# Reading a minibinder interface, side chain by side chain

The target is an EF-hand domain-containing protein from Euteleostomi.

Target sequence: MSSVNRKLIQALAETISKQVKHFNKTEVECLIRGFNYLVEQNISKNTAGGLDRGRFRSILHDMFGMTDYMIMDGVFRTFDKDNDGSVSVKEWIEGLSVFLRGTLEEKIKCKLSTLLPDSYT

Starting minibinder: QLSSSFLSPRARYILLTLRVLDMIAAAIELYIELARKARERGDDDDDERADEDTGRALVYAFRAVRQ

Modelled complex:
């Protein structure tokens, strides 16, 4: 039983492309396929699987050679906007939309959400 | 005793975090372009082969930007 996700990906891409300003449907399909690949490199879940913090750290470690988990967590928090501990495909694509194609104002707002509230002295 | 590079370890963390976000963005842009070019050529329309090729392109893009 192979999973045939083409119809599901097209329907999800239609929905997400209407909610995200900077990607068309074709680009969103591409991003959904990439996200599904990242999720399936670990344990697959039968529904709305997402990238939890541990899997996100593993991706950053394997792909970029990162070893500092505080930095990895800062990146994770940028995507996990509803703070539920998991990056959904919509959160992933929306964050990428801002970073790749966002206006200066959108990029500043997103980058500020990455900054930890800390004293600077 | 102190140069400006030691004033704020938290500032280093923030700048490195932002740099990683830029690297992710660059990798994803490259991945989108690779997938677009493959579709324009019609090289792989098979569903299951396209999924594997997508994964390889994504990994390639991430590792290419790491340099």
């Amino acid at each position: 039983m192979s999973s045939v996700n083409r119809k599901l990906i097209q329907a999800l891409a239609e929905t997400i492309s209407k909610q995200v300003k900077h990607f068309n449907k074709t680009e969103v399909e591409c991003l959904i396929r990439g996200f599904n690949y990242l999720v399936e490199q670990n344990i697959s879940k039968n529904t709305a699987g997402g990238l939890d913090r541990g899997r996100f750290r593993s991706i950053l470690h394997d792909m970029f050679g990162m070893t500092d988990y505080m930095i990895m967590d800062g990146v994770f928090r940028t995507f996990d906007k509803d703070n539920d501990g998991s990056v959904s495909v919509k959160e992933w694509i929306e964050g990428l939309s801002v970073f790749l194609r966002g206006t200066l104002e959108e990029k500043i707002k997103c980058k500020l959400s990455t900054l930890l509230p800390d004293s600077y002295t | 005793q102190l140069s400006s590079s030691f004033l704020s370890p938290r500032a280093r963390y923030i700048l490195l975090t932002l740099r990683v976000l830029d690297m992710i963005a660059a990798a994803i842009e490259l991945y989108i372009e690779l997938a677009r070019k493959a579709r324009e050529r019609g090289d792989d329309d098979d569903d299951e082969r396209a999924d594997e090729d997508t994964g390889r392109a994504l990994v390639y893009a991430f590792r290419a930007v790491r340099q």

All structures and binding effects here come from computation rather than measurement.

## The charged edge and the helix faces

Is E29->K + D47->E predicted to improve on the starting design, where binder E29 pairs with target R101 and binder D47 with target R6? No, the two are roughly equal, and the start remains the running best. K29 loses its salt bridge but still touches target L100, while E47 bridges to target R33. The changes may be individually mild, or they may cancel.

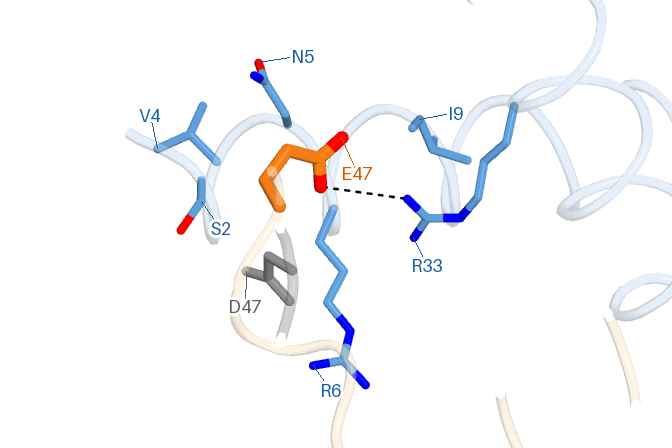
D47->E near target R6 and R33, with the old side chain gray, the new one orange and target residues blue. The close-ups each come from a single predicted structure, whose polar contacts are dashed; the text goes by what most predictions agree on, which may be fewer bonds.

Binder L16 rests on target I71, and binder F62 on target M63 and F64. Does L16->D + F62->Y make the association less stable? Yes, predicted stability falls, and the pair is dropped. Both new residues keep those neighbours, so the likely cost is placing a charge or a hydroxyl beside nonpolar side chains.

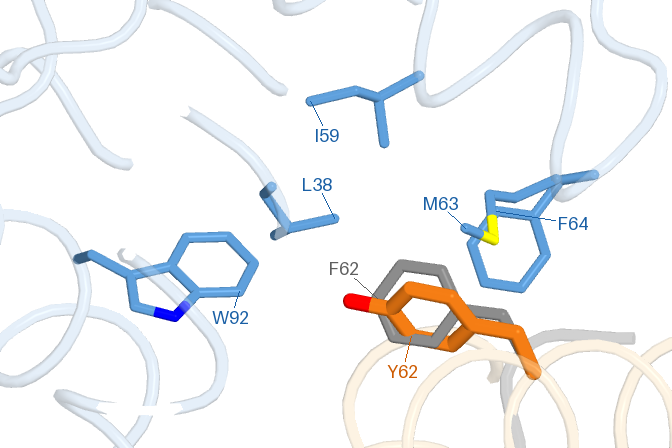
F62->Y among target L38, M63, F64 and W92.

Binder Y31 lies against target C30 and G34 and hydrogen-bonds to their backbone, while binder L58 meets target G34 and L38. Which way does binding move with Y31->A + L58->M? Downward, in the prediction, so neither is kept. Alanine makes no lasting contact and methionine retains only G34, suggesting that lost hydrogen bonds, looser packing or both are responsible.

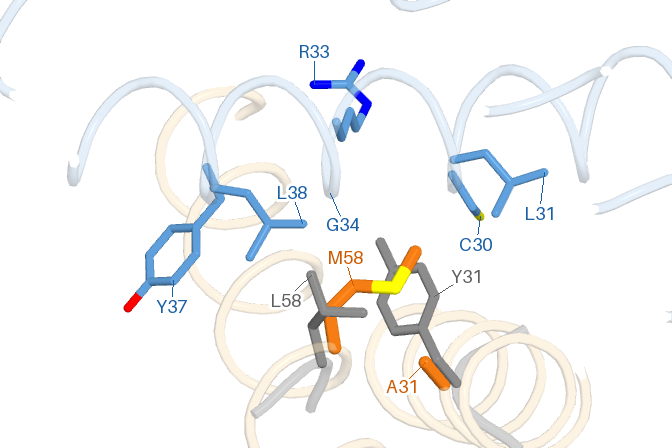
Y31->A + L58->M beside target C30, G34 and L38.

Next to that same L58, binder V59 touches target Y37 and M63. Should L58->Q + V59->P go into affinity maturation? No, it is predicted to undermine binding severely. No reliable bound arrangement emerges, so there are no new contacts to read. Polar glutamine may suit the surface at target L38 poorly, though its effect cannot be separated from proline's.

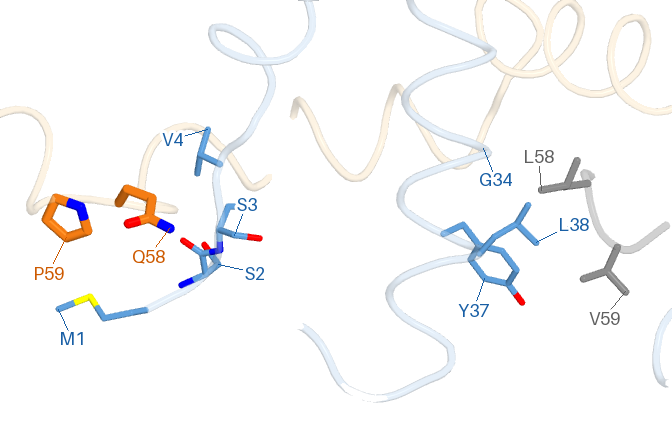
L58->Q + V59->P laid onto the earlier design's pose, near target G34, Y37 and L38.

Binder D47 and D51 form salt bridges with target R6 and R33, respectively. Does D47->E + D51->R make the binder stickier? Yes, it is predicted to be stickier and becomes the running best. E47 takes over target R33 while touching S2 and R6, and R51 pairs with target E40. Binder R39 also gains a bridge to target E29. The rearranged charges plausibly complement this edge better as a set.

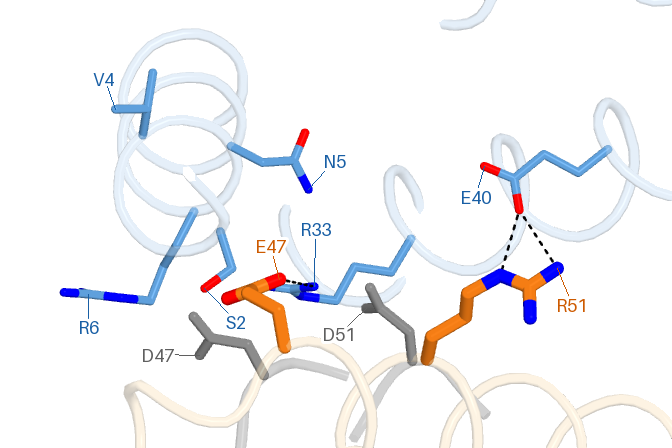
D47->E + D51->R with target S2, R6, R33 and E40.

## Along the binder's first helix

Would E29->K + Y31->H improve on the running best, by replacing the residues that hold target R101 and the backbone of target C30 and G34? No, it is a large predicted step backward, and the binder cannot be placed with confidence. Since K29 was tolerated in another pairing, suspicion falls on histidine, which may be too short to reproduce tyrosine's hydrogen bonds.

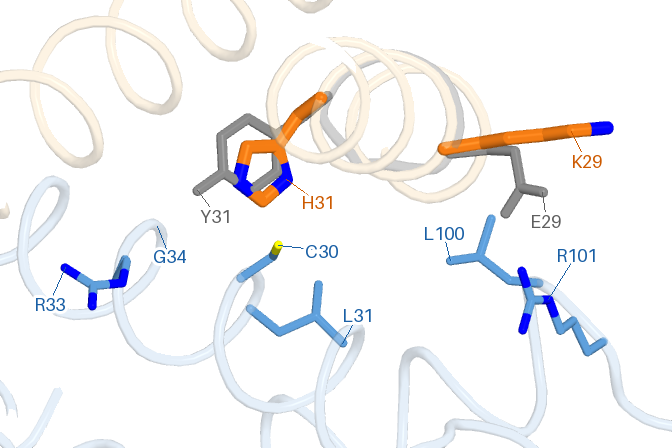
E29->K + Y31->H near target C30, G34, L100 and R101.

Binder L21 sits against target T78 and F99, and binder I32 against target L31. Does L21->S + I32->M destabilize the association? No, computed stability is about the same, and the running best stands. S21 keeps target F99 and hydrogen-bonds to K111, while M32 adds target C30. These gains may offset losses elsewhere, including the bridge to target R101.

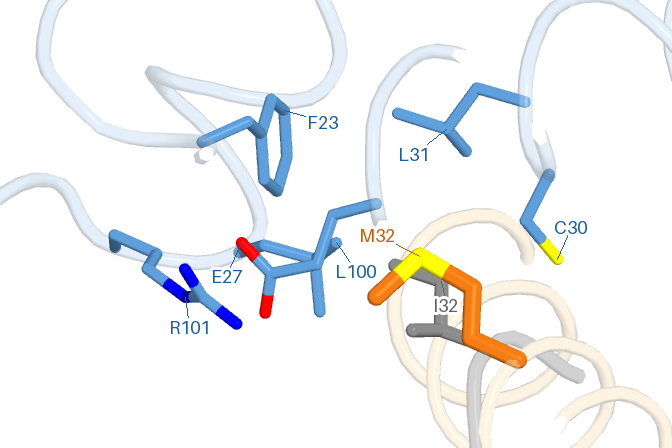
I32->M beside target F23, C30 and L31.

Binder V20 contacts target M66 and V75, and binder R36 pairs with target E27. In which direction does V20->Y + R36->F shift binding? In neither, by prediction, so the pair is left behind. Y20 exchanges target V75 for I71, and F36 lies along target T26, E27 and C30. New packing perhaps compensates for the missing salt bridge.

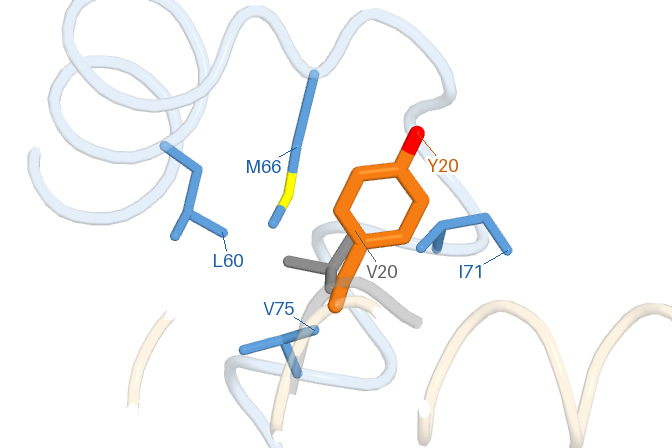
V20->Y among target M66, I71 and V75.

Binder I24 leans on target F64, while D44, in the binder's loop, only grazes target R6. Does I24->Y + D44->I belong in the next round? No, modelled binding suffers greatly, and no trustworthy complex results. Tyrosine may be too bulky for the space beside F64, although a hydrophobic residue in the loop could also hurt.

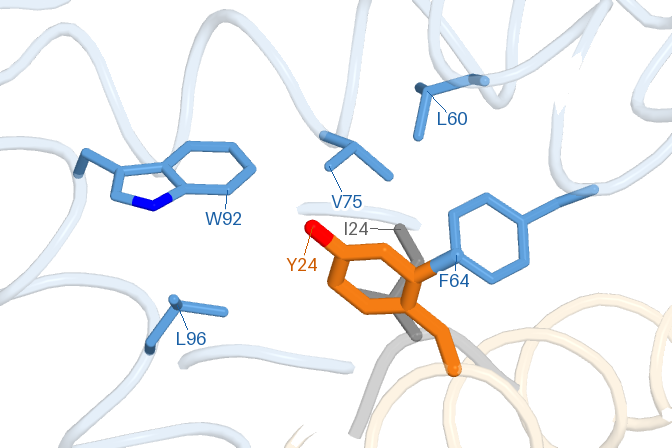
I24->Y with target L60, F64, V75 and W92.

## The second helix and the ends of the interface

Binder G55 scarcely reaches target Y37, and binder R66 lies on target F64. Is the binder stickier with G55->N + R66->F? No, it is predicted to be less sticky, and both are discarded. N55 meets Y37 and F66 keeps F64, but binder M23 loses its own contact with F64. The new side chains may disturb the existing fit.

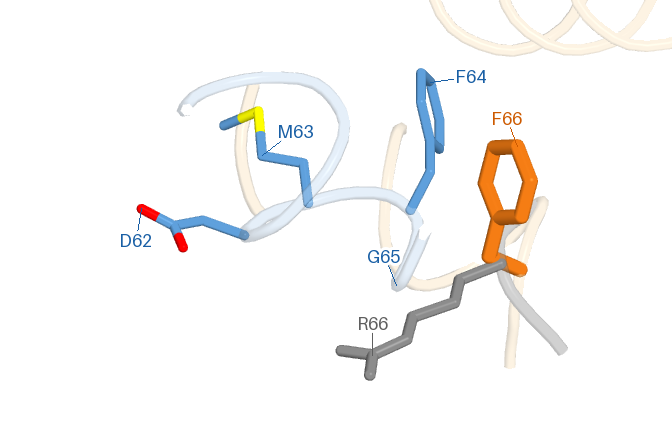
R66->F near target D62, M63 and F64.

Binder Y13 covers target M70 and I71 and hydrogen-bonds to R77, while binder L21 meets target T78 and F99. Is Y13->N + L21->Q an advance on the running best? No, the prediction is far worse, with no dependable placement. Position 21 has already accepted polar serine, which hints that losing the aromatic ring matters, but glutamine could share the blame.

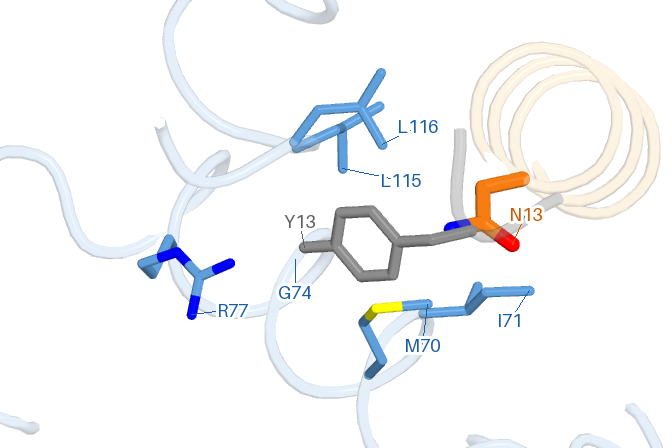
Y13->N beside target M70, I71 and R77.

Binder R10 merely brushes target L116 and S119, as binder A50 does target R33. Does R10->K + A50->R weaken the association? No, predicted stability hardly changes, and the running best stays. K10 remains peripheral, and R50 now lies against target R33, where added contact may balance repulsion between like charges.

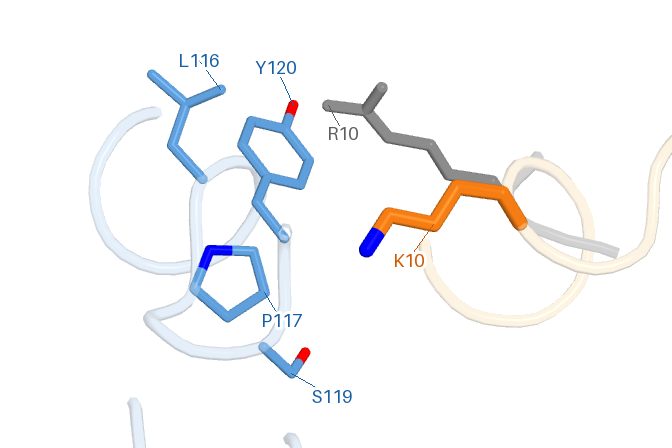
R10->K near target L116, P117 and S119.

Binder E47 touches target S2 and R6 and bridges to R33, while binder R66 rests on target F64. Where does E47->R + R66->N take binding? Downward, as computed, so neither is retained. N66 keeps F64 and adds a hydrogen bond to the backbone of target M63, but R47 holds only S2. Reversing the charge near the target's arginines is the likelier cost.

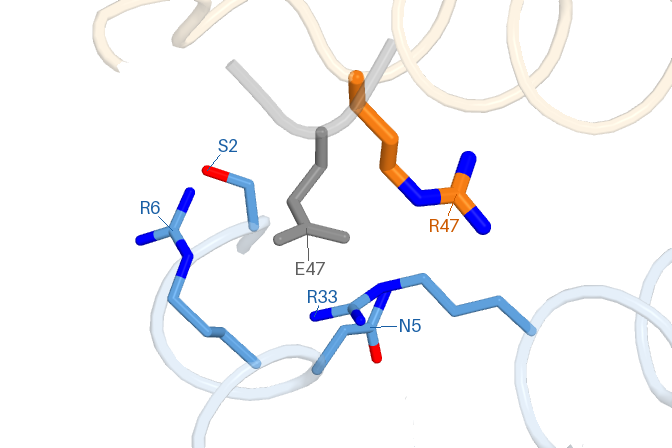
E47->R with target S2, R6 and R33.

Binder E29 and E47 supply the acids for target R101 and R33. Should E29->Q + E47->M be carried forward? No, it is expected to undermine binding. Q29 still touches target L100 and M47 finds target N5, but both salt bridges disappear. Earlier variants lost the R101 bridge with little net effect, so position 47 probably matters more.

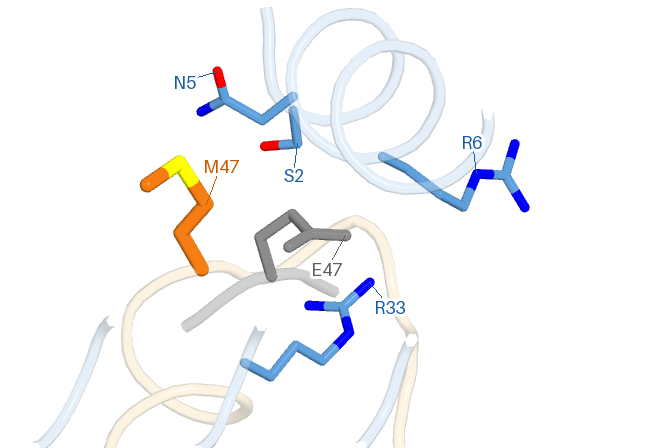
E47->M with target S2, N5, R6 and R33.

## The flanks of the hydrophobic face

Binder L18 contacts target K111 and L115, while binder A50 just skims target R33. Does L18->S + A50->L give a stickier binder? Yes, according to the prediction, and it becomes the running best. S18 has only glancing contact with K111, as does L50 with R33, so the contacts do not explain the gain.

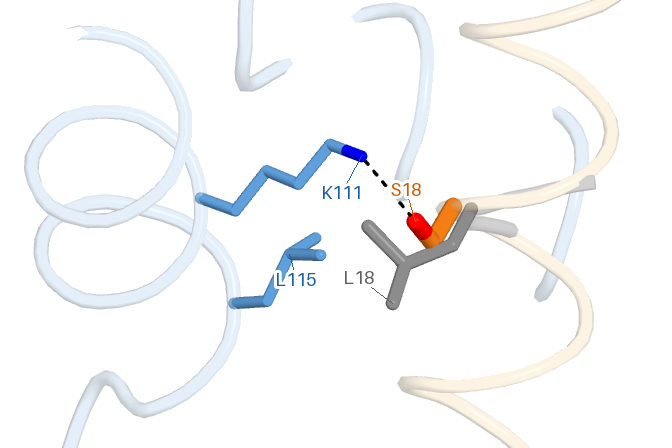
L18->S beside target K111 and L115.

Binder R10 hovers at target L116, P117 and D118, and binder Y31 still bonds to the backbone of target C30 and G34. Does R10->E + Y31->K beat the running best? No, it is predicted to fall far behind, without a credible bound structure. Every pair that replaces Y31 has fared worse, suggesting that its ring and hydroxyl matter, though none isolates it.

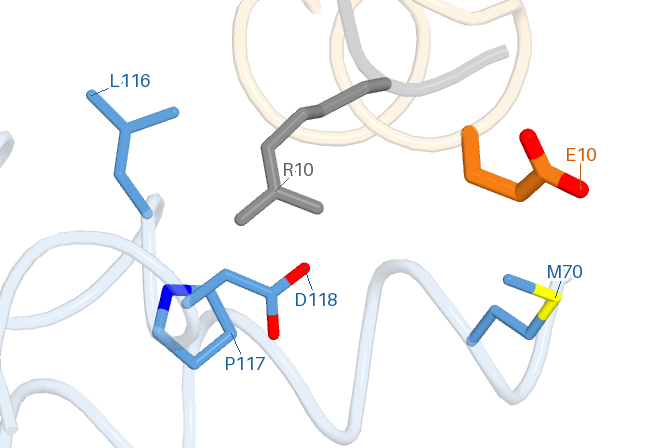
R10->E laid onto the earlier design's pose, near target L116, P117 and D118.

In the running best, binder V59 touches target Y37 and binder R66 touches target F64. Is the association less stable with V59->P + R66->A? No, it is predicted to be more stable, and both mutations join the running best. Each keeps its partner, while binder T17 gains target I71 and binder L58 loses target Y37. Proline often bends a helix, so a small repositioning is conceivable, but neither mutation can be credited alone. The earlier setback with L58->Q evidently does not rule out proline here.

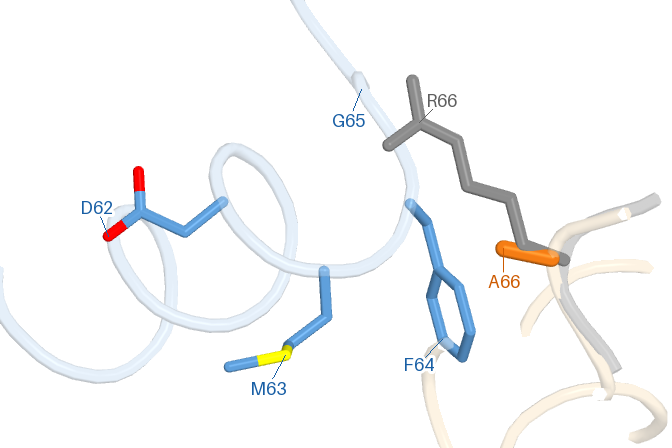
R66->A near target M63, F64 and G65.

Binder E29 still pairs with target R101, and binder E47 with target R33. Which way does E29->D + E47->M send binding? Steeply downward in the model, so the pair is rejected. D29 only grazes target L100, M47 has no stable partner, and binder R39 loses its bridge to target E29. The combined loss of charge pairs probably loosens this end of the interface.

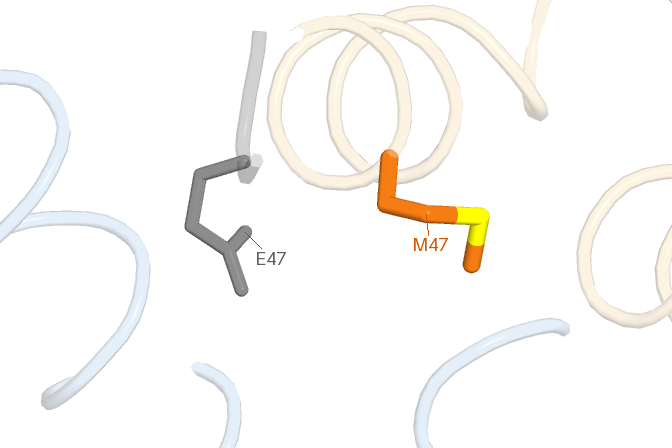
E47->M with the old binder laid onto the new pose and no target residue close enough to draw.

Binder A35 nestles against target C30, and binder L50 now lies along target R33. Is A35->G + L50->N worth taking into affinity maturation? No, predicted binding deteriorates sharply. Neither new residue keeps a steady contact, and binder I28 loses target W92. Glycine and asparagine also favor helices less than the residues they replace, which may compound the lost packing.

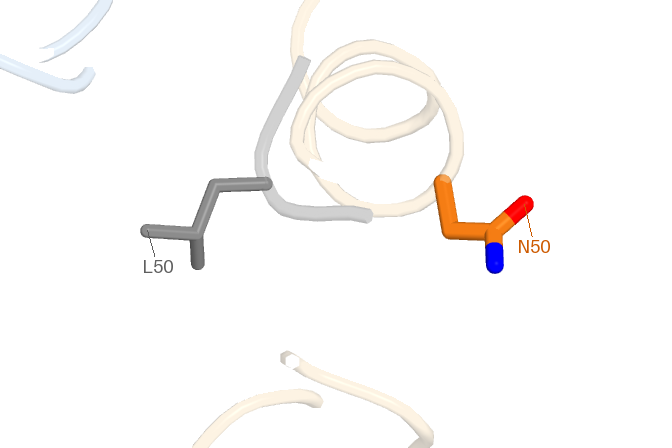
L50->N with the old binder laid onto the new pose and no target residue near enough to show.

## The interface as a whole

The best design carries D47->E + D51->R, L18->S + A50->L and V59->P + R66->A, and is predicted to bind far better than the start.

Final sequence: QLSSSFLSPRARYILLTSRVLDMIAAAIELYIELARKARERGDDDDEERLREDTGRALPYAFRAVAQ

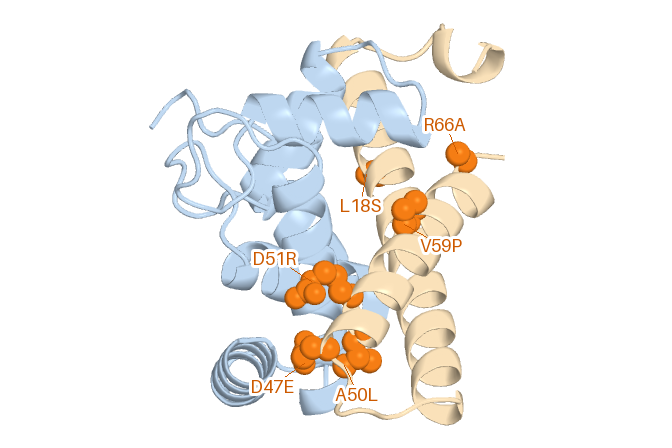
The final complex, with the target pale blue, the binder pale orange and side chains that differ from the start as orange spheres.

The predictions favor a largely nonpolar face on the binder's first helix, where L16, T17, V20, L21, I24, A25 and I28 cover target F64, I71, V75, W92, F99 and L100. Binder L58 and F62 extend that face from the second helix. Tyrosines at binder positions 13 and 31 appear valuable for combining packing with hydrogen bonds, to target R77 and to the backbone of target C30 and G34.

At the edge, the predictions favor glutamate at binder position 47 facing target R33, accompanied by R51, with binder E29 apparently more negotiable. Alanine suits binder position 35 and leucine position 50, while positions 18 and 66 can be small and position 59 accepts proline.

Because the mutations come in pairs, the warnings for single positions are inferences. The predictions argue against replacing either tyrosine, removing the acid at binder position 47, crowding position 24, putting charged or polar side chains at 16 and 58, or giving up the packing at 35 and 50 together.